# A minibinder against an FeS cluster biogenesis protein

The target is an FeS cluster biogenesis domain-containing protein from Bacillota.

Target sequence: MIKLEISKEARDYILNNIDAITVESISMASCCGYSNEPVVFEYKPSAPEHYEEVIAGGIKVYVFKEGAVVAPGGARICLADNNSPFKWLNIEGLRYKDYFGGIPESD

Starting binder sequence: NPNKSALELAREAKDSQELNRVIKAMIDNGLKDPDEAVEVVKVALEKVKDAKQKEKNMIVKLVTLVIDGLGNIGEHEYAQKVDDVLEEFIAQQ

Predicted structure:
Amino acid sequence: MIKLEISKEARDYILNNIDAITVESISMASCCGYSNEPVVFEYKPSAPEHYEEVIAGGIKVYVFKEGAVVAPGGARICLADNNSPFKWLNIEGLRYKDYFGGIPESD
Amino acid sequence: NPNKSALELAREAKDSQELNRVIKAMIDNGLKDPDEAVEVVKVALEKVKDAKQKEKNMIVKLVTLVIDGLGNIGEHEYAQKVDDVLEEFIAQQ
């Protein structure tokens, strides 16, 4: 079970605007290969069997489970401050293992 | 559809969730066609220009990931082109 918190600002944003949220693993290219980055989407997944369903602050969150590594203090969803009229959810304290470098380095 | 380009899929997208999936897939595949990435971003932003704020928010987030991804692979001119398109969109809102 993933330990997950949601900030007050993120919770208010979700409850006012969104039925469900999903954390996906997205492969981001880099100079030395790629990294798998958690990205929060404002939808329900089409194939929910690949996700762990987590209740945080009364909100159902779908978390993509393959390769997920949660920090000892748990993960936290926040509302990003972008210095613009656009807002989105971010997640901290969660990372995903790489395909070819996916041997867990940390415990 | 596995046989269609990201640009064809973006042009055919019927809602913002389909656009989200197209952009996500383009990023996941490594942004191998930077010219296409620029055009997909233009199509996506045009399609959501009059959409609800939450739909715009998610597309804008994904566009920033395209910019970052292009920069990460050394495509700095394409990253700047996408950034220019995004800034024009923001100014029109």

The site centres on target strands that carry Ile26 to Ser30, Val39 to Phe41, and Trp88. Target loops add Glu42, Tyr43, Phe86 and Lys87, and a helix supplies Tyr13 and Asn17. The 93-residue binder meets this surface mainly through helices 2, 4 and 5.

All structures and effects on binding described here are computed predictions, not measurements. Each trial is compared with the parent sequence, meaning the best design up to that point.

## The strands and the surface around target Trp88

The first trial makes the edit I27N in binder helix 2, where isoleucine rests against target Ile26 and Met28. Carrying I27N, the binder is predicted to bind far worse than the parent sequence. Asparagine reaches only Ile26, and a backbone hydrogen bond between binder Asn72 and target Cys31 disappears. A polar amide is probably a poor cover for this nonpolar patch, and the isoleucine stays.

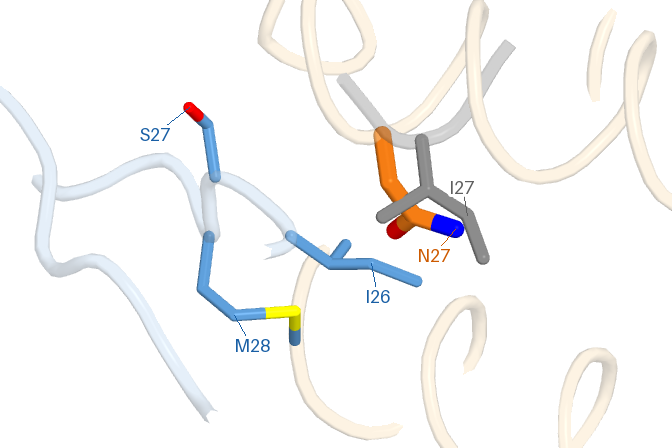
I27N beside target Ile26, Ser27 and Met28, with the old side chain gray, the new one orange and target residues blue. Each close-up shows one of several predicted models, with close polar atoms joined by dashes; the text counts only contacts that most of the models share.

The next trial, K56F/K61I, replaces two lysines in helix 4. Binder Lys56 lies against target Phe86, while binder Lys61 touches target Trp88 and hydrogen-bonds to the backbone of Val40 and Leu89. The pair appears to impair predicted binding severely and is set aside. The variant cannot be placed reliably on the target, so no contacts explain the loss, and neither edit can be singled out.

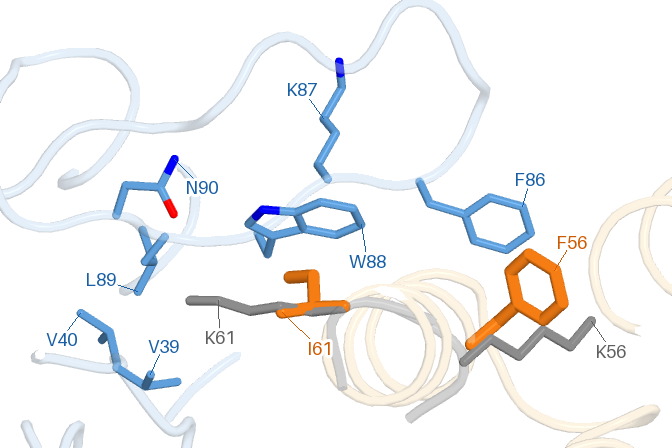
K56F/K61I laid onto the parent's pose, with target Val39, Val40, Phe86, Lys87, Trp88, Leu89 and Asn90.

K61Q/T64Y changes the same Lys61 together with binder Thr64, which only grazes target Trp88. With both edits installed, the design is expected to prove a superior binder, and it becomes the parent sequence. Binder Gln61 gives up the backbone hydrogen bonds but stays against Trp88, where the new tyrosine joins it. Fuller coverage of the indole ring may outweigh the lost bonds, although the credit belongs to the pair.

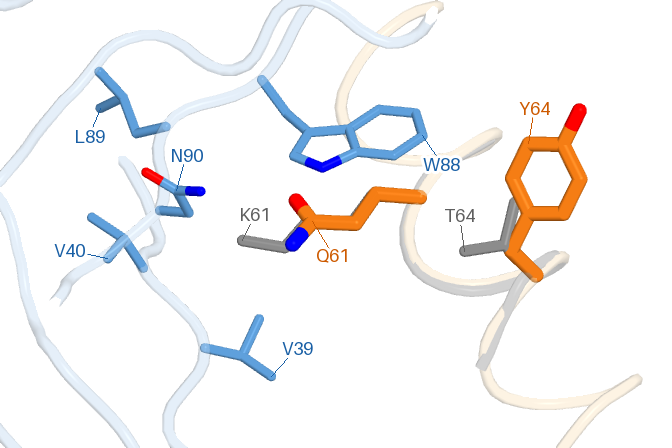
K61Q/T64Y with target Val39, Val40, Trp88, Leu89 and Asn90.

M58Q alters a helix 4 methionine that leans on target Phe41. Predicted affinity after this edit is essentially unchanged, and methionine is retained. Glutamine keeps the ring contact and adds hydrogen bonds to the backbone of target Val40 and Glu42. These may only repay the cost of taking an amide out of water.

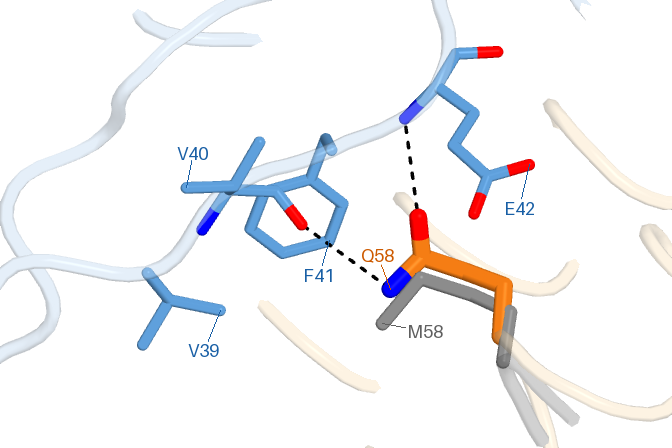
M58Q with target Val39, Val40, Phe41 and Glu42.

Farther along helix 4, N72G removes a side chain that now just brushes target Met28 and Ala29. Carrying N72G, the binder is predicted to bind like the parent sequence, which stands. Glycine makes only glancing contact with target Ala29, Ser30 and Cys31, and the asparagine was probably contributing little.

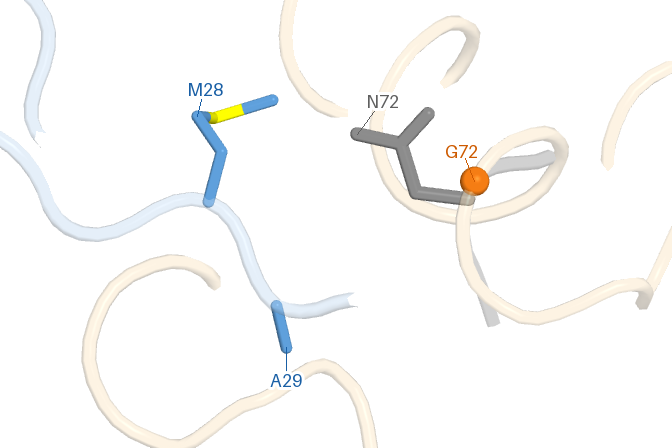
N72G with target Met28 and Ala29.

Q61K/Y64N revisits binder Gln61 and Tyr64, both seated on target Trp88. The pair appears to impair modelled binding and is not kept. Lysine recovers its bonds to the backbone of target Val40 and Leu89, but asparagine scarcely reaches Trp88. The result again suggests that covering the ring matters more than those bonds, though the two positions have again changed together.

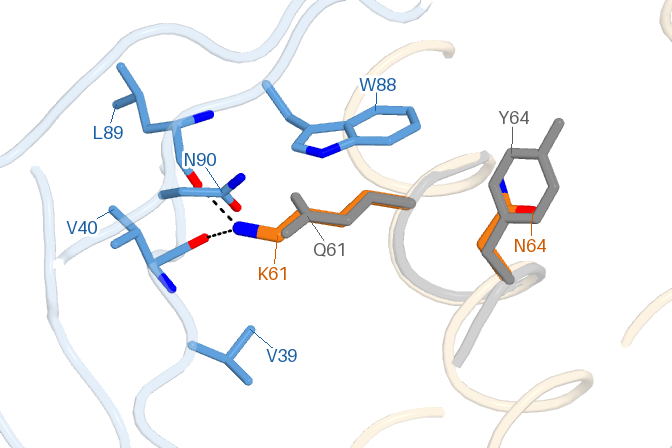
Q61K/Y64N with target Val39, Val40, Trp88, Leu89 and Asn90.

## Target Tyr13 and the Phe86 loop

D28M/N57L replaces two polar binder residues. Asp28, in helix 2, hydrogen-bonds to the backbone of target Ser27. Asn57, in helix 4, bonds to target Tyr13 and the Lys87 backbone while lying against Phe86 and Lys87. With these edits installed, the design is expected to prove a far inferior binder, and both are dropped. Methionine touches target Ile26 and Ser27, and leucine touches target Phe86, Lys87 and Trp88, but neither side chain can make the old bonds. Unsatisfied polar partners at either site could account for the loss.

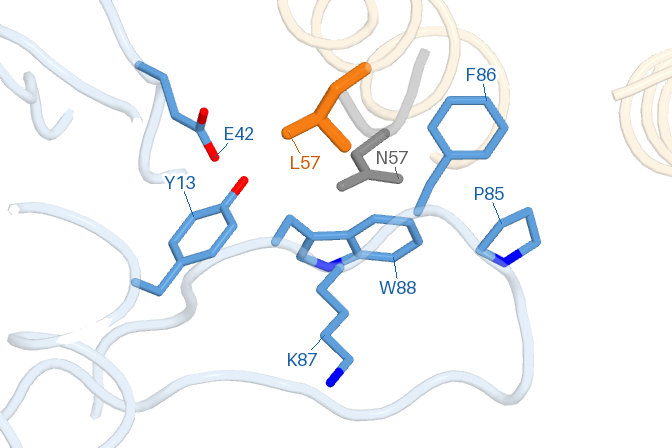
N57L with target Tyr13, Glu42, Pro85, Phe86, Lys87 and Trp88.

N57F changes only the asparagine that links target Tyr13 to the Lys87 backbone. Predicted affinity after this edit is greatly reduced, so asparagine remains. Phenylalanine contacts target Tyr13, Phe86 and Lys87 without hydrogen bonding, and binder Lys54 loses a salt bridge to target Glu42. Position 57 is therefore sensitive on its own, probably because a compact amide can satisfy polar groups that neither phenylalanine nor leucine can.

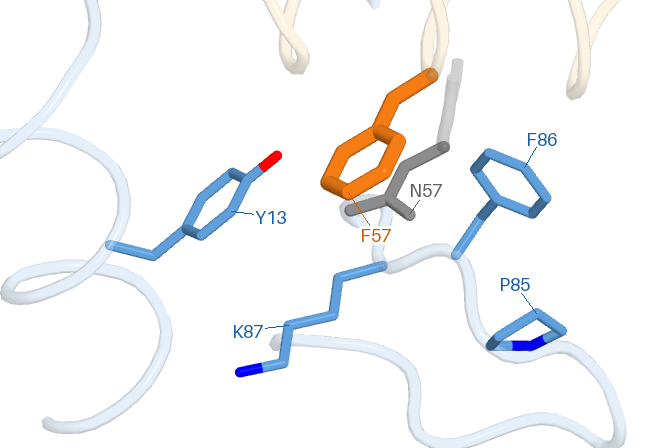
N57F with target Tyr13, Pro85, Phe86 and Lys87.

K56Y exchanges the neighbouring binder lysine, which lies along target Phe86. Carrying K56Y, the binder is predicted to bind far worse than the parent sequence, and the edit is discarded. Tyrosine still touches Phe86, but binder Lys54 loses its hold on target Tyr13 and Glu42. A ring here may disturb the seating of helix 4, an inference also compatible with K56F/K61I.

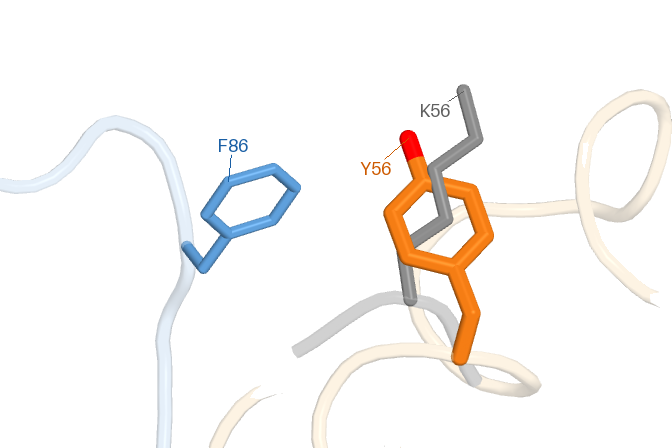
K56Y with target Phe86.

## Helix 4 along the target strands

G69F adds a ring where binder glycine makes marginal contact with target Met28. The edit appears to have no appreciable effect on predicted binding and is not adopted. Phenylalanine reaches target Met28, Ala29 and Tyr34, while binder Ile27 loses Met28 and binder Ile73 loses Ala29. The new packing may simply replace the old.

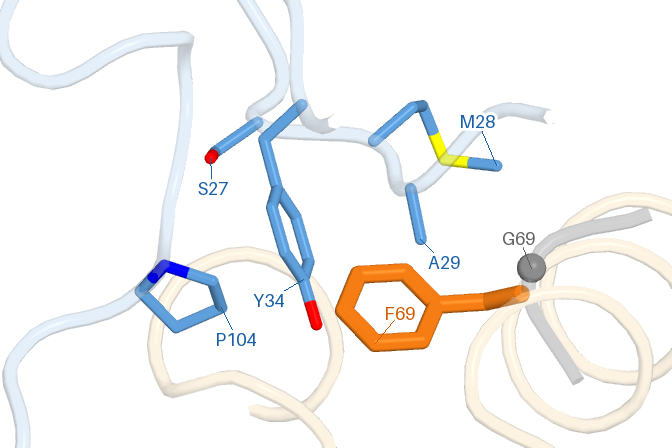
G69F with target Ser27, Met28, Ala29, Tyr34 and Pro104.

M58N returns to the binder methionine on target Phe41. With M58N installed, the design is expected to prove a roughly equivalent binder, leaving the parent sequence in place. Asparagine touches target Phe41 and Glu42 and bonds to the Glu42 backbone. As with glutamine, polar contact seems an even trade for methionine's nonpolar surface.

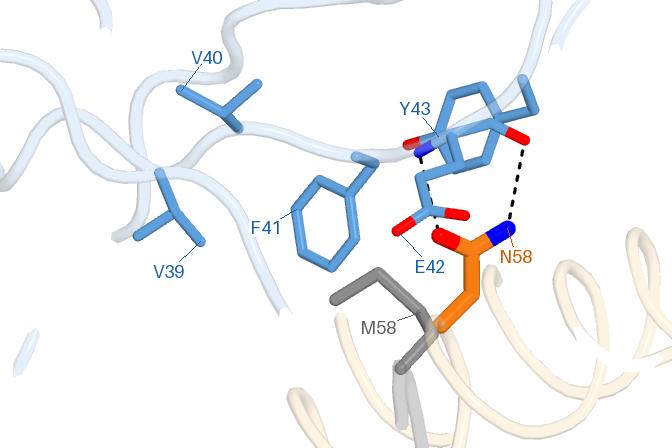
M58N with target Val39, Val40, Phe41, Glu42 and Tyr43.

Y64R replaces the binder tyrosine that covers target Trp88. Computed affinity after this edit is about the same, and tyrosine is kept. Arginine also lies against the indole. Its long chain and flat, charged tip suit aromatic surfaces, so reach may matter more here than having a ring.

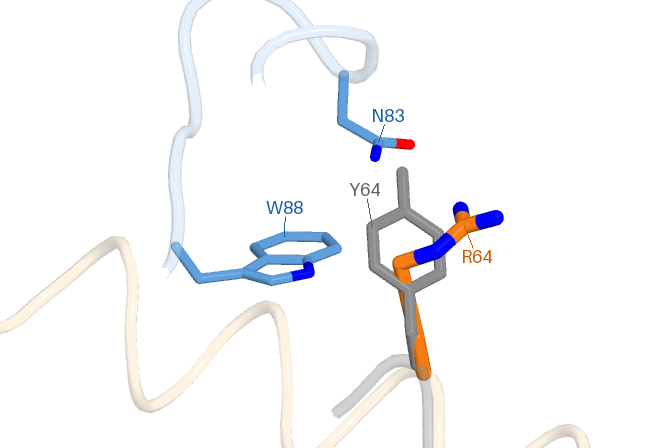
Y64R with target Asn83 and Trp88.

## Helix 4 at target Phe86 and Glu42

V60A trims a binder valine that contacts target Phe86. Carrying V60A, the binder is predicted to bind better than the parent sequence and takes its place. Alanine still touches Phe86, and helix 5 gains contacts: binder Leu86 meets target Phe86, and binder Ile90 meets target Pro85. The smaller side chain probably lets the target loop settle more closely against the two helices.

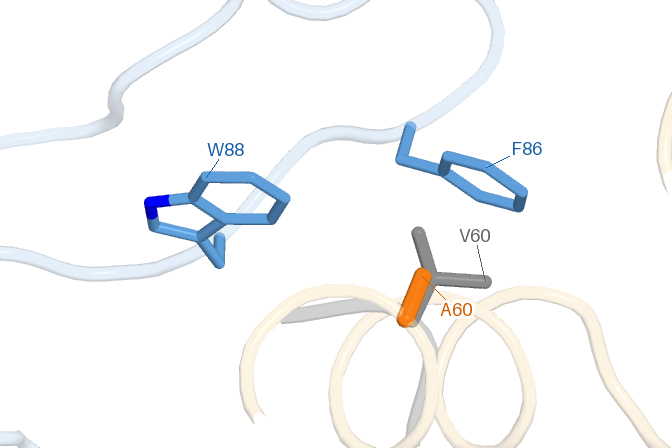
V60A with target Phe86 and Trp88.

K54H changes a binder lysine that rests on target Tyr13, bonds to its backbone and forms a salt bridge with target Glu42. The edit appears to improve modelled binding and joins the parent sequence. Histidine sits against target Tyr13 and Asn17 and hydrogen-bonds to Glu42. Its compact ring may fit the target helix while preserving a polar link. Binder Asn20 and Arg21 also gain contact with target Tyr43, so the benefit need not be wholly local.

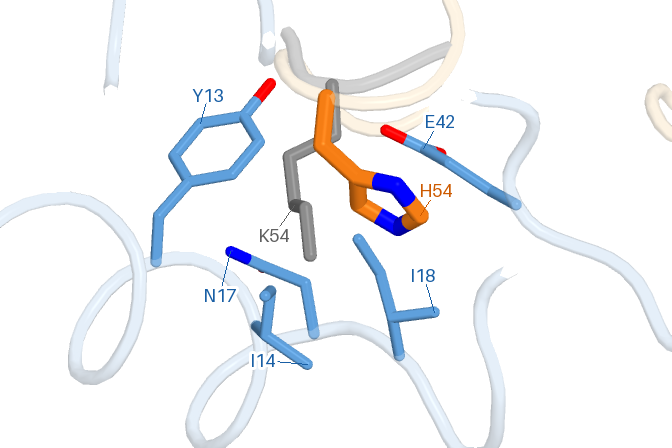
K54H with target Tyr13, Ile14, Asn17, Ile18 and Glu42.

## Contacts with target Ala29, Trp88 and Tyr43

I73K introduces a charge where a helix 4 isoleucine touches target Ala29. With I73K installed, the design is expected to prove a comparable binder, and isoleucine stays. Lysine keeps the contact, presumably through its hydrocarbon stem.

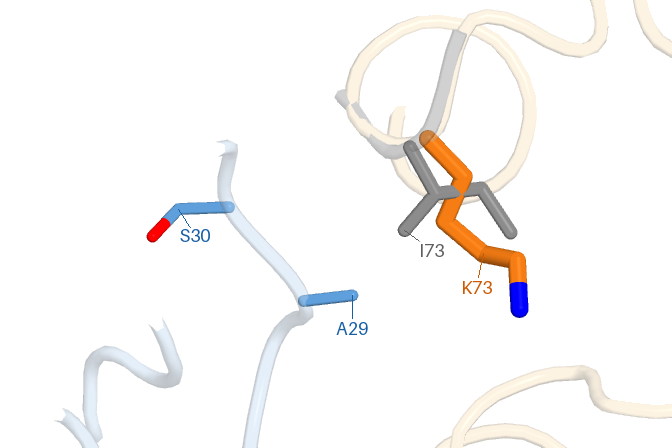
I73K with target Ala29 and Ser30.

Y64F/I73V removes the hydroxyl from the binder tyrosine on target Trp88 and shortens the isoleucine on target Ala29. Predicted affinity after the pair is about unchanged, and neither edit is carried forward. Both new residues keep the same partners, suggesting that the deleted atoms matter little, although offsetting effects cannot be excluded.

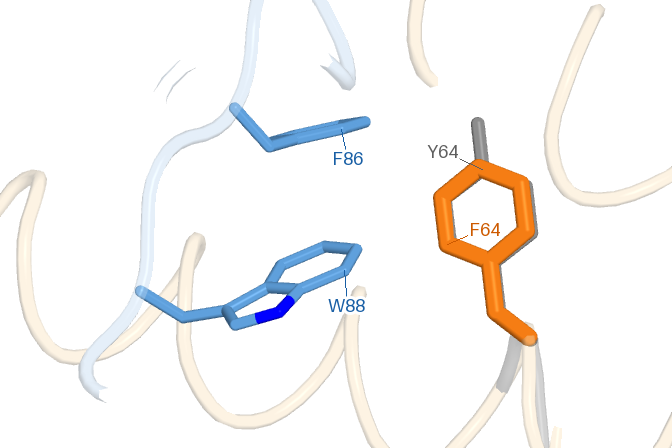
Y64F with target Phe86 and Trp88.

Q17L alters a helix 2 glutamine that touches target Tyr43 and bonds to the backbone of target Glu42. Carrying Q17L, the binder is predicted to bind much like the parent sequence, which is retained. Leucine loses the hydrogen bond but remains against Tyr43, so the bond is probably dispensable or offset by nonpolar contact.

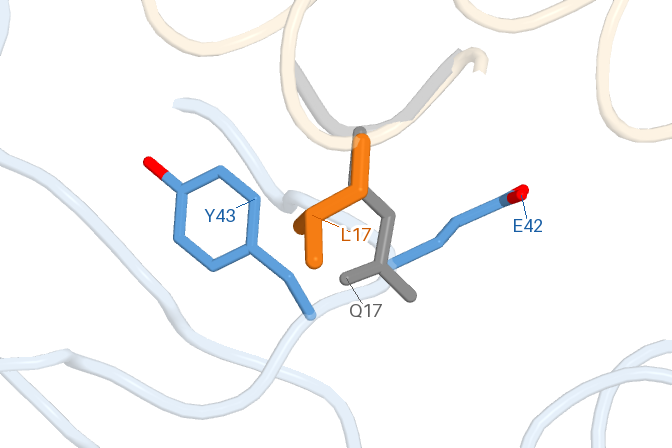
Q17L with target Glu42 and Tyr43.

## The interface as a whole

The best design of the series carries K54H/V60A/K61Q/T64Y. It is predicted to bind far better than the starting design, and its interface is modelled with confidence.

Final binder sequence: NPNKSALELAREAKDSQELNRVIKAMIDNGLKDPDEAVEVVKVALEKVKDAKQHEKNMIAQLVYLVIDGLGNIGEHEYAQKVDDVLEEFIAQQ

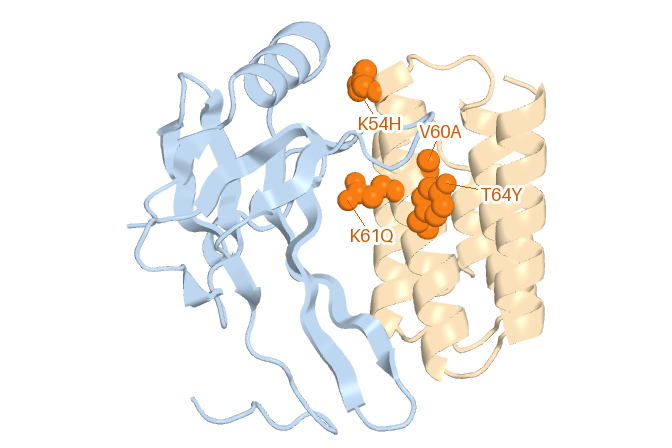
The whole final complex, with the target pale blue, the binder pale orange and side chains that differ from the start as orange spheres.

The predictions favor a binder anchored by a nonpolar side chain at position 27, against target Ile26, and by asparagine at 57, bonded to target Tyr13 and the Lys87 backbone. They prefer histidine at binder position 54, between target Tyr13 and Glu42, and a small alanine at 60, where target Phe86 meets helices 4 and 5. Over target Trp88 they favor binder Gln61 paired with a large side chain at 64, whether aromatic or arginine.

Binder positions 17, 58, 69, 72 and 73 tolerate the substitutions tried, and added contacts there bring no clear predicted gain. The edits to avoid are a small polar residue at 27, an aromatic ring in place of Lys56, a hydrophobic replacement for Asn57, and lysine at 61 combined with a short side chain at 64.